Shaping a minibinder for the Woronin body major protein

An arginine, next to an isoleucine on one strand of the Woronin body major protein of Sordariomycetes, places a long, positively charged side chain beside a nonpolar patch. This surface faces a helical minibinder of 79 residues, to which every mutation below is made. All structures and binding effects described here are inferred by computation, and none is observed experimentally.

The target, possibly a single domain of the protein, is: MGYYDDDAHGHVEADAAPRATTGTGTGSASQTVTIPCHHIRLGDILILQGRPCQVIRISTSAATGQHRYLGVDLFTKQLHEESSFVSNPAPSVVVQTMLGPVFKQYRVLDMQDGSIVAMTETGDVKQNLPVIDQSSLWNRLQKAFESGRGSVRVLVVSDHGREMAVDMKVVHGSRL

The starting binder is: SSVFSKFSEEELKELKEEADKIFSNIIERFREEDGDGEFTRRDFIEGFAEEYDSDDDYYDAAMFHLFQDLFYKLWDFEN

In silico complex, binder last:
Amino acid sequence: MGYYDDDAHGHVEADAAPRATTGTGTGSASQTVTIPCHHIRLGDILILQGRPCQVIRISTSAATGQHRYLGVDLFTKQLHEESSFVSNPAPSVVVQTMLGPVFKQYRVLDMQDGSIVAMTETGDVKQNLPVIDQSSLWNRLQKAFESGRGSVRVLVVSDHGREMAVDMKVVHGSRL
Amino acid sequence: SSVFSKFSEEELKELKEEADKIFSNIIERFREEDGDGEFTRRDFIEGFAEEYDSDDDYYDAAMFHLFQDLFYKLWDFEN
Repeated sequence: MGYYDDDAHGHVEADAAPRATTGTGTGSASQTVTIPCHHIRLGDILILQGRPCQVIRISTSAATGQHRYLGVDLFTKQLHEESSFVSNPAPSVVVQTMLGPVFKQYRVLDMQDGSIVAMTETGDVKQNLPVIDQSSLWNRLQKAFESGRGSVRVLVVSDHGREMAVDMKVVHGSRL
Repeated sequence: SSVFSKFSEEELKELKEEADKIFSNIIERFREEDGDGEFTRRDFIEGFAEEYDSDDDYYDAAMFHLFQDLFYKLWDFEN
């Protein structure tokens, strides 16, 4: 039993090489960003157990100081939970991070029947882009789009080729 | 199964009514304390964490979802 997992190896830990791909063996690679834990707040979107999730609870171990995040999968609505990644770049320095998704931003061209038509930065047009059914995002998008002011953009995440708008922003002025 | 499939329509209605009540209390307290101050998403989320505590992860997920929807509907309307 010693320093190996349950004969699956690595119960001691540490298996640095395959760790970068552990939990992402779904057959589709997604780009991620590293986020310092002190920047993370409830409602932020993280990658938890390889899934894009909205954080609903943050806890910290009194014994280790390690943070733990509980979130709801944006696509499946299942719960996922993951502890922070801890590193010590210097003897008295502890850094804790989590992974987050890289959002794509698309410009909204039209809105119809619960989905949107949007343009990528390269000029490609996406038809029937779904909008997440939370945070009243559809209503917020509709109000902003119908106002005719500025450029309305959506933040998009993907899951095995499925794309979904999960947030929005409005860009004004010369930044259109 | 999904977090929200654990609840019936009636249970979700009761959760929504509870969320509305807690949201109203948070807003009332904020206005009494800060008057003309701007109420932000961070103020709301932190107020939720102070007002709501449960031992059921599925219940907490449903309540957070309802709070977030409520915040964005009403906050955008008021601002």

At the outset, the binder's third helix lies across the target's Ile56, Arg57 and Leu79 and reaches the loop around Ser135. Its second helix meets the target's Arg41 and Leu42.

Carrying R41Q, R42F and D76E, the binder is predicted to bind worse than the starting design. Phe42, in its second helix, still touches the target's Arg41 and removes a like-charge pairing, while the binder's Gln41 and Glu76 only graze the target. However, the binder moves, and its Val3 leaves the target's Lys77, which may outweigh any electrostatic relief.

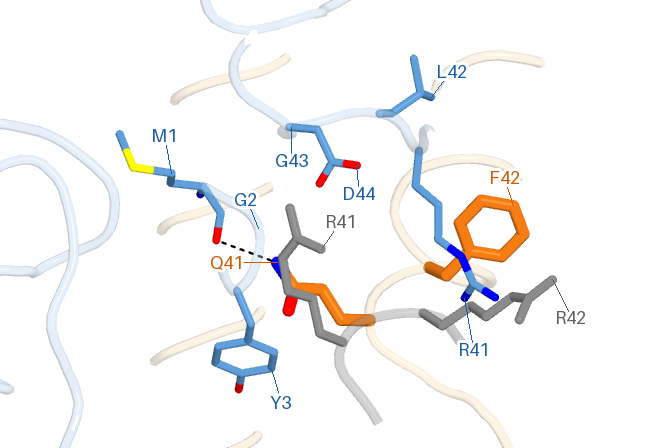
R41Q and R42F near the target's Arg41, Leu42 and Gly43, with old side chains gray, new ones orange and target residues blue. The close-ups each come from a single predicted structure, whose polar contacts are dashed; the text goes by what most predictions agree on, which may be fewer bonds.

The A61F variant is predicted to reduce affinity sharply. The binder's Ala61, in the third helix, lies just within reach of the target's Ile56, Val72 and Leu79. With phenylalanine no reliable complex emerges, perhaps because the ring has no room.

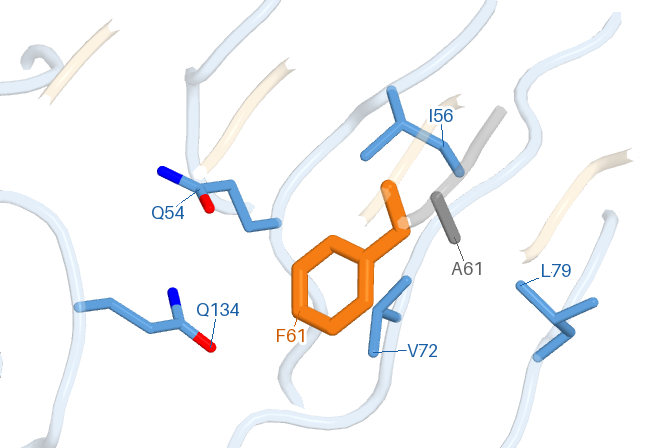
A61F beside the target's Ile56, Val72 and Leu79.

Combining F4Q, R41M and A61S gives a large computed loss in affinity. The binder's Phe4 has no lasting target contact, its Arg41 skims the target's Leu42 and Gly43, and serine brings a hydroxyl into the nonpolar surroundings of position 61. The complex becomes uncertain, and the cause cannot be assigned.

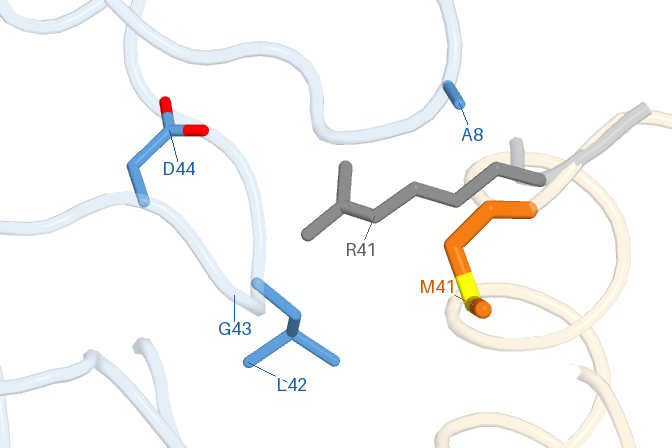
R41M beside the target's Leu42, Gly43 and Asp44.

One would expect the design with S2G, I45K and F64H to bind much more weakly. Beforehand, the binder's Ser2 grazes the target's Lys77, its Ile45 and Phe64 rest against the target's Leu42, and Phe64 also covers Ile56 there. Making these hydrophobic contacts polar could explain why no dependable arrangement is found.

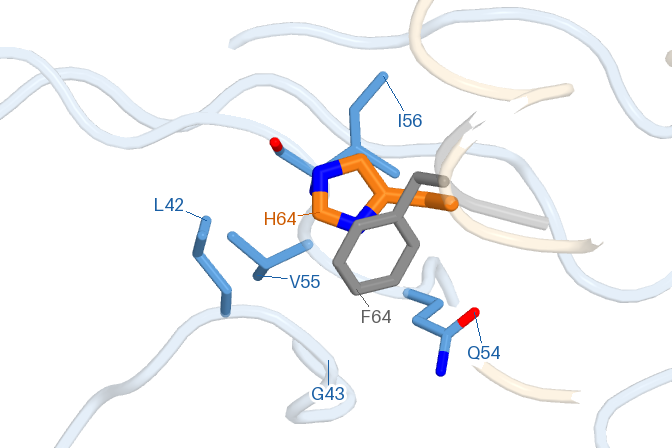
F64H, overlaid on the earlier pose, with the target's Leu42, Gln54 and Ile56.

With V3A alone, the binder is predicted to bind far worse. Val3, in its N-terminal loop, leans against the target's Lys77, and trimming it leaves the binder without a credible placement. The branched side chain may anchor this end of the chain.

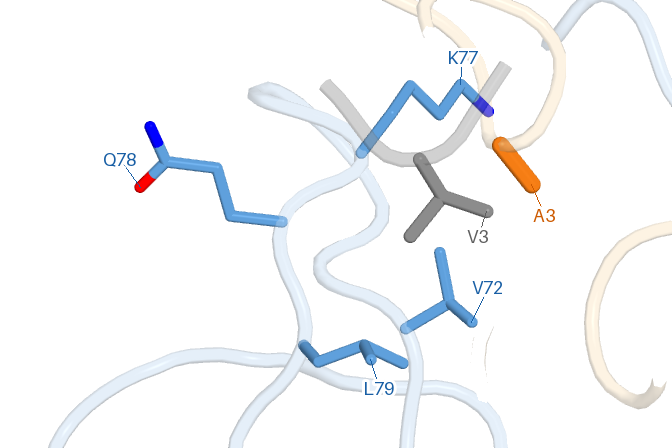
V3A, overlaid on the earlier pose, with the target's Val72, Lys77 and Leu79.

A49G is likewise modelled as strongly affinity-reducing. The binder's Ala49 only brushes the target's Leu42, which hardly explains why the complex becomes uncertain. Glycine may instead destabilize the second helix.

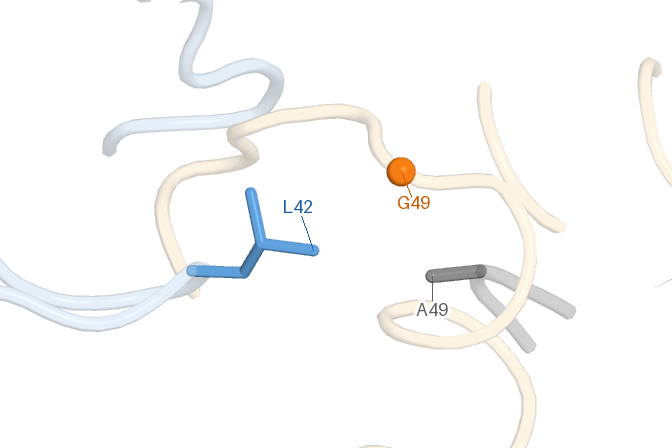
A49G, overlaid on the earlier pose, with the target's Leu42.

D60Y brings a large predicted gain in affinity and becomes the best design so far. The binder's Asp60, in the third helix, forms a salt bridge with the target's Arg57, whereas Tyr60 lies against Ile56 and Arg57 and hydrogen-bonds to the Ile56 backbone. The binder repositions, giving up contacts of its Val3 and Phe64, while its Asp53 and Ser54 engage the target's Arg57. The ring apparently adds buried surface while other residues satisfy the charge.

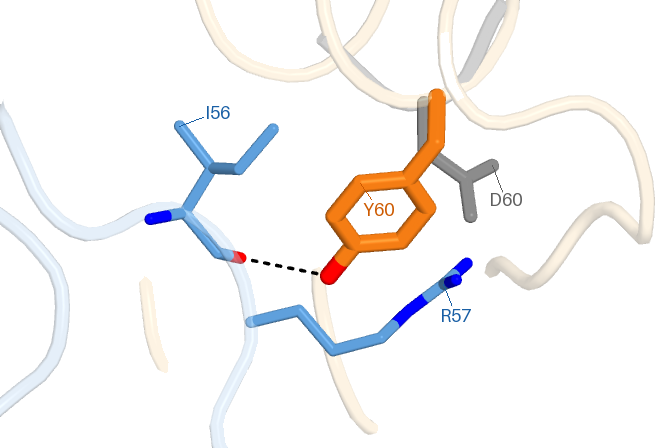
D60Y against the target's Ile56 and Arg57.

Adding S1Q, R42Y and I45L is expected to tighten binding, and all three are carried forward. The binder's Tyr42 replaces a positive charge beside the target's Arg41 with a ring and hydrogen-bonds to the target's Asp44. Its Leu45 keeps the contact with the target's Leu42, and its Gln1 remains peripheral. The binder's Val3 also regains the target's Lys77, and its Glu46 pairs with the target's Arg41. Tyrosine is a plausible contributor, though not tested alone.

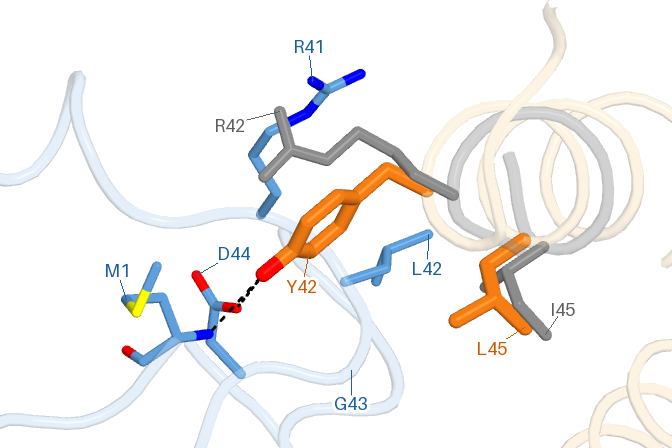
R42Y and I45L with the target's Arg41, Leu42 and Asp44.

Carrying L45V, Y60G and Y72L, the binder is predicted to bind far worse than the best design so far. These mutations shorten the side chain facing the target's Leu42 and remove the rings against its Ile56 and Arg57 and its Ser135 and Arg140. No trustworthy complex remains, probably because so much contact surface disappears together.

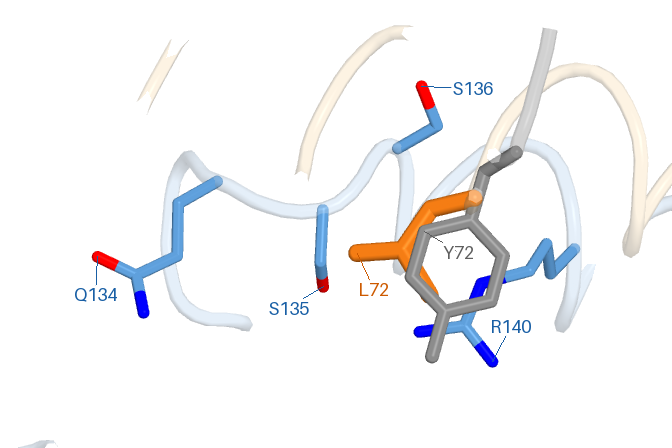
Y72L, overlaid on the earlier pose, with the target's Ser135, Ser136 and Arg140.

E17A is computed to be roughly affinity-neutral and is not kept. Neither glutamate nor alanine at this position in the binder's first helix makes lasting contact with the target.

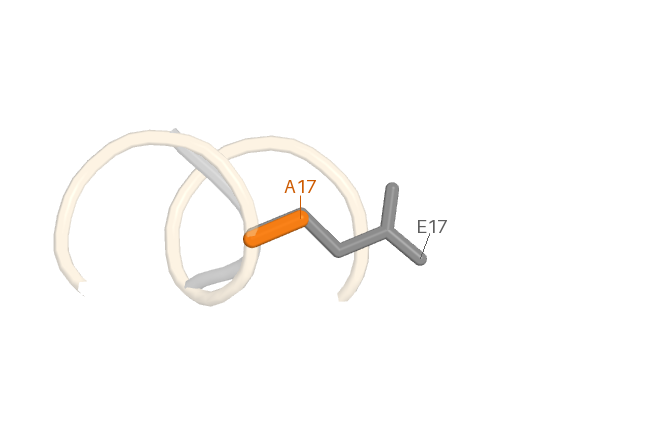
E17A, with no target residue close enough to draw.

E46D, Y59K and H65L together yield a predicted gain in affinity and are retained. The binder's Asp46 preserves the salt bridge to the target's Arg41, and position 59 stays out of contact. Its Leu65 gives up histidine's hydrogen bond to the target's Gln134 but still meets Val72, a suitably nonpolar partner. The binder's Val3 now reaches the target's Leu79 and forms a backbone hydrogen bond with Lys77, whose side-chain contact passes to the binder's Ser2. The gain may arise partly from this reseated N-terminus.

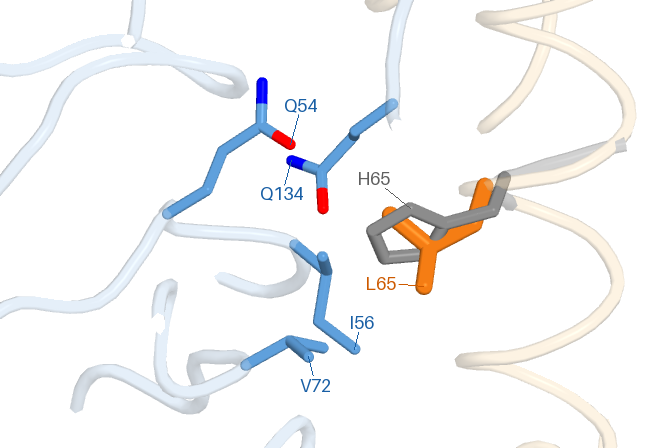
H65L among the target's Gln54, Ile56, Val72 and Gln134.

One would expect the S2N, D76A and F77A variant to bind about as tightly as the best design so far, which stays. The binder's Asn2 touches the target's Lys77 as serine does, and positions 76 and 77 in its C-terminal loop have little contact before or after. Gains and losses elsewhere appear to balance.

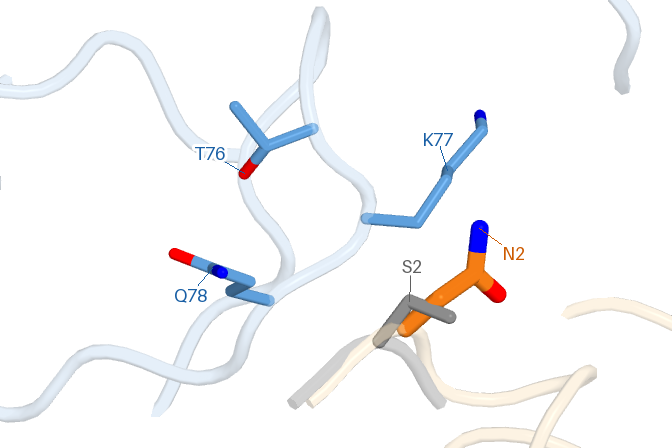
S2N beside the target's Thr76, Lys77 and Gln78.

With R41H, Y42E and Y72S, predicted binding is far worse. The binder's His41 loses arginine's salt bridge to the target's Asp167, and its Glu42 abandons the target's Arg41 and Asp44, possibly repelled by the latter. Its Ser72 is too short to replace the ring against the target's Ser135 and Arg140. The binder settles differently, with new contacts that apparently fail to compensate.

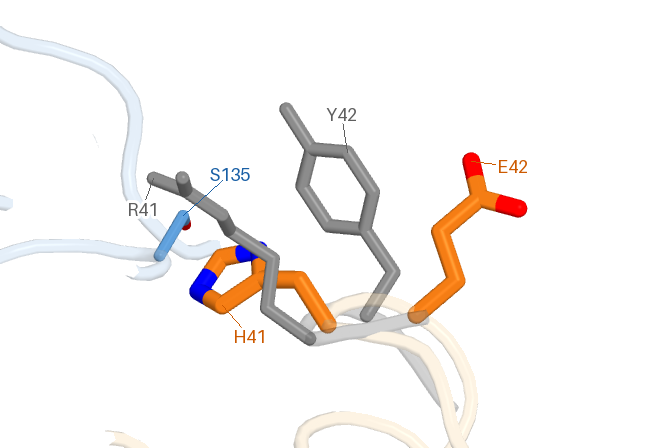
R41H and Y42E with the target's Ser135, the old binder overlaid on the new pose.

The combination of L45F, Y58F and E78M is modelled as about neutral and is set aside. The binder's Phe45 still meets the target's Leu42 and adds Gly43, its Phe58 retains the target's Leu79, and position 78 remains out of contact. Hydrophobic bulk seems sufficient at 45 and 58.

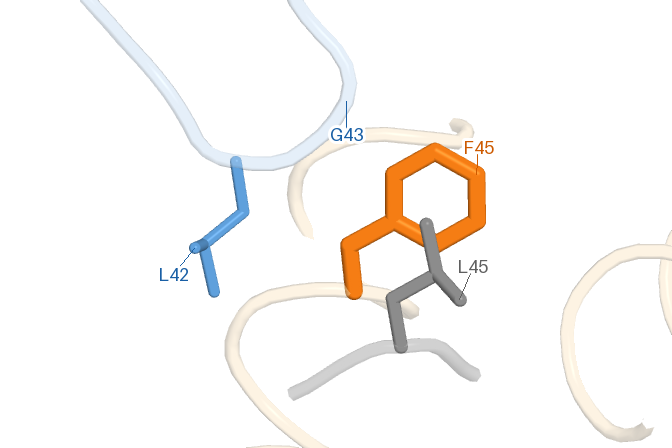
L45F beside the target's Leu42 and Gly43.

Y42F, L65F and Y72A produce a computed loss in affinity. Lacking the hydroxyl, the binder's Phe42 keeps the target's Arg41 but loses Asp44. Its Ala72 trades the target's Ser135 and Arg140 for Ser136, while its Phe65 adds the target's Gln134. Either missing tyrosine could account for the decline.

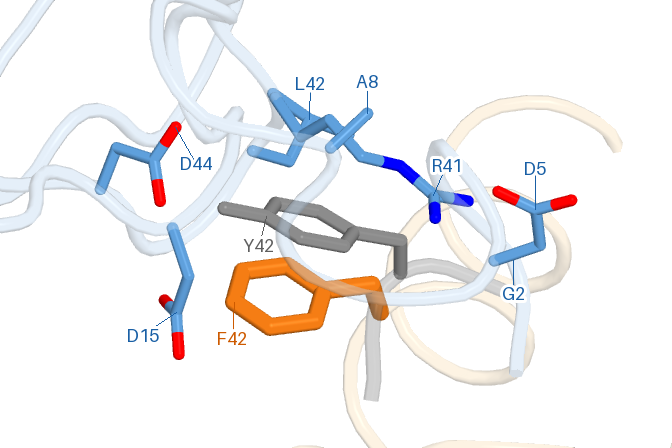
Y42F near the target's Arg41, Leu42 and Asp44.

The design with Y58L, F64A and Y72H is expected to bind much more weakly. The binder's Leu58 scarcely reaches the target's Leu79, and its Ala64 offers the target's Ile56 less surface. Its His72 leaves the target's Arg140 to hydrogen-bond with the backbone of Asp133 and Ser135. As the binder moves, its Arg41 and Asp46 lose their salt bridges and its Tyr60 loses its hydrogen bond, suggesting that the rings help hold the alignment.

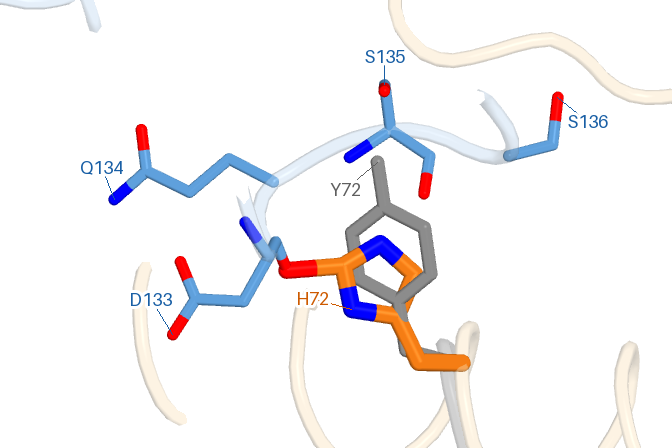
Y72H with the target's Asp133 to Ser136, the old binder overlaid on the new pose.

Carrying Q1D, D57E and L65F, the binder is predicted to bind much like the best design so far, which stands. Its Asp1 is out of contact, and its Glu57, like aspartate, pairs with the target's Arg57 near the like-charged Glu81. Its Phe65 extends from the target's Val72 to Gln54, Ile56 and Gln134, but the binder shifts and its Val3 loses the target's Lys77 backbone and Leu79, perhaps cancelling any benefit.

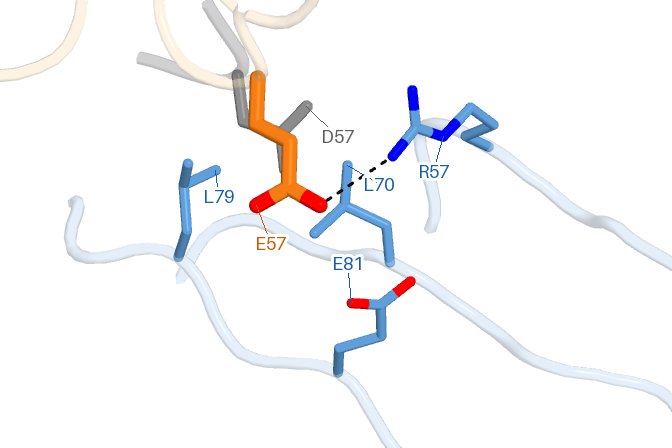
D57E among the target's Arg57, Leu70 and Glu81.

The best design overall carries S1Q, R42Y, I45L, E46D, Y59K, D60Y and H65L. Its modelled interface is confident, and it is predicted to bind far better than the start.

Its sequence is: QSVFSKFSEEELKELKEEADKIFSNIIERFREEDGDGEFTRYDFLDGFAEEYDSDDDYKYAAMFLLFQDLFYKLWDFEN

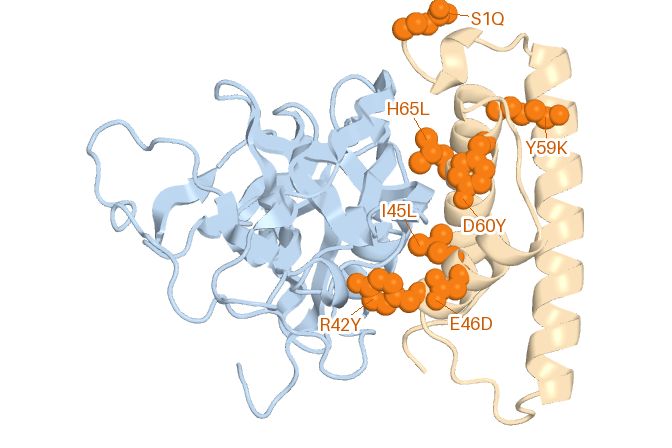
The final complex, with the target pale blue, the binder pale orange and side chains differing from the start as orange spheres.

The predictions favor a binder that covers the target's nonpolar strands and satisfies the charges around them. The clearest preference is tyrosine at binder position 60, against the target's Ile56 and Arg57, with acidic residues at 53 and 57 pairing with that arginine. Nearby, the favored binder keeps valine at 3, alanine at 61, rings at 58 and 64, and leucine or phenylalanine at 65, facing the target's Ile56, Val72 and Leu79. Its Gln68 and Asp69 supply hydrogen bonds to the target's Gln54 and Ser136.

At the flanks, the predictions favor tyrosine at binder position 42 for the target's Arg41 and Asp44, a sizeable hydrophobic residue at 45 for Leu42, an acid at 46 for Arg41, and tyrosine at 72 for Ser135 and Arg140, although this evidence comes from combined mutations. They disfavor shortening the binder's Val3, placing a bulky ring at 61, introducing glycine at 49, and replacing its interface rings with small or polar side chains.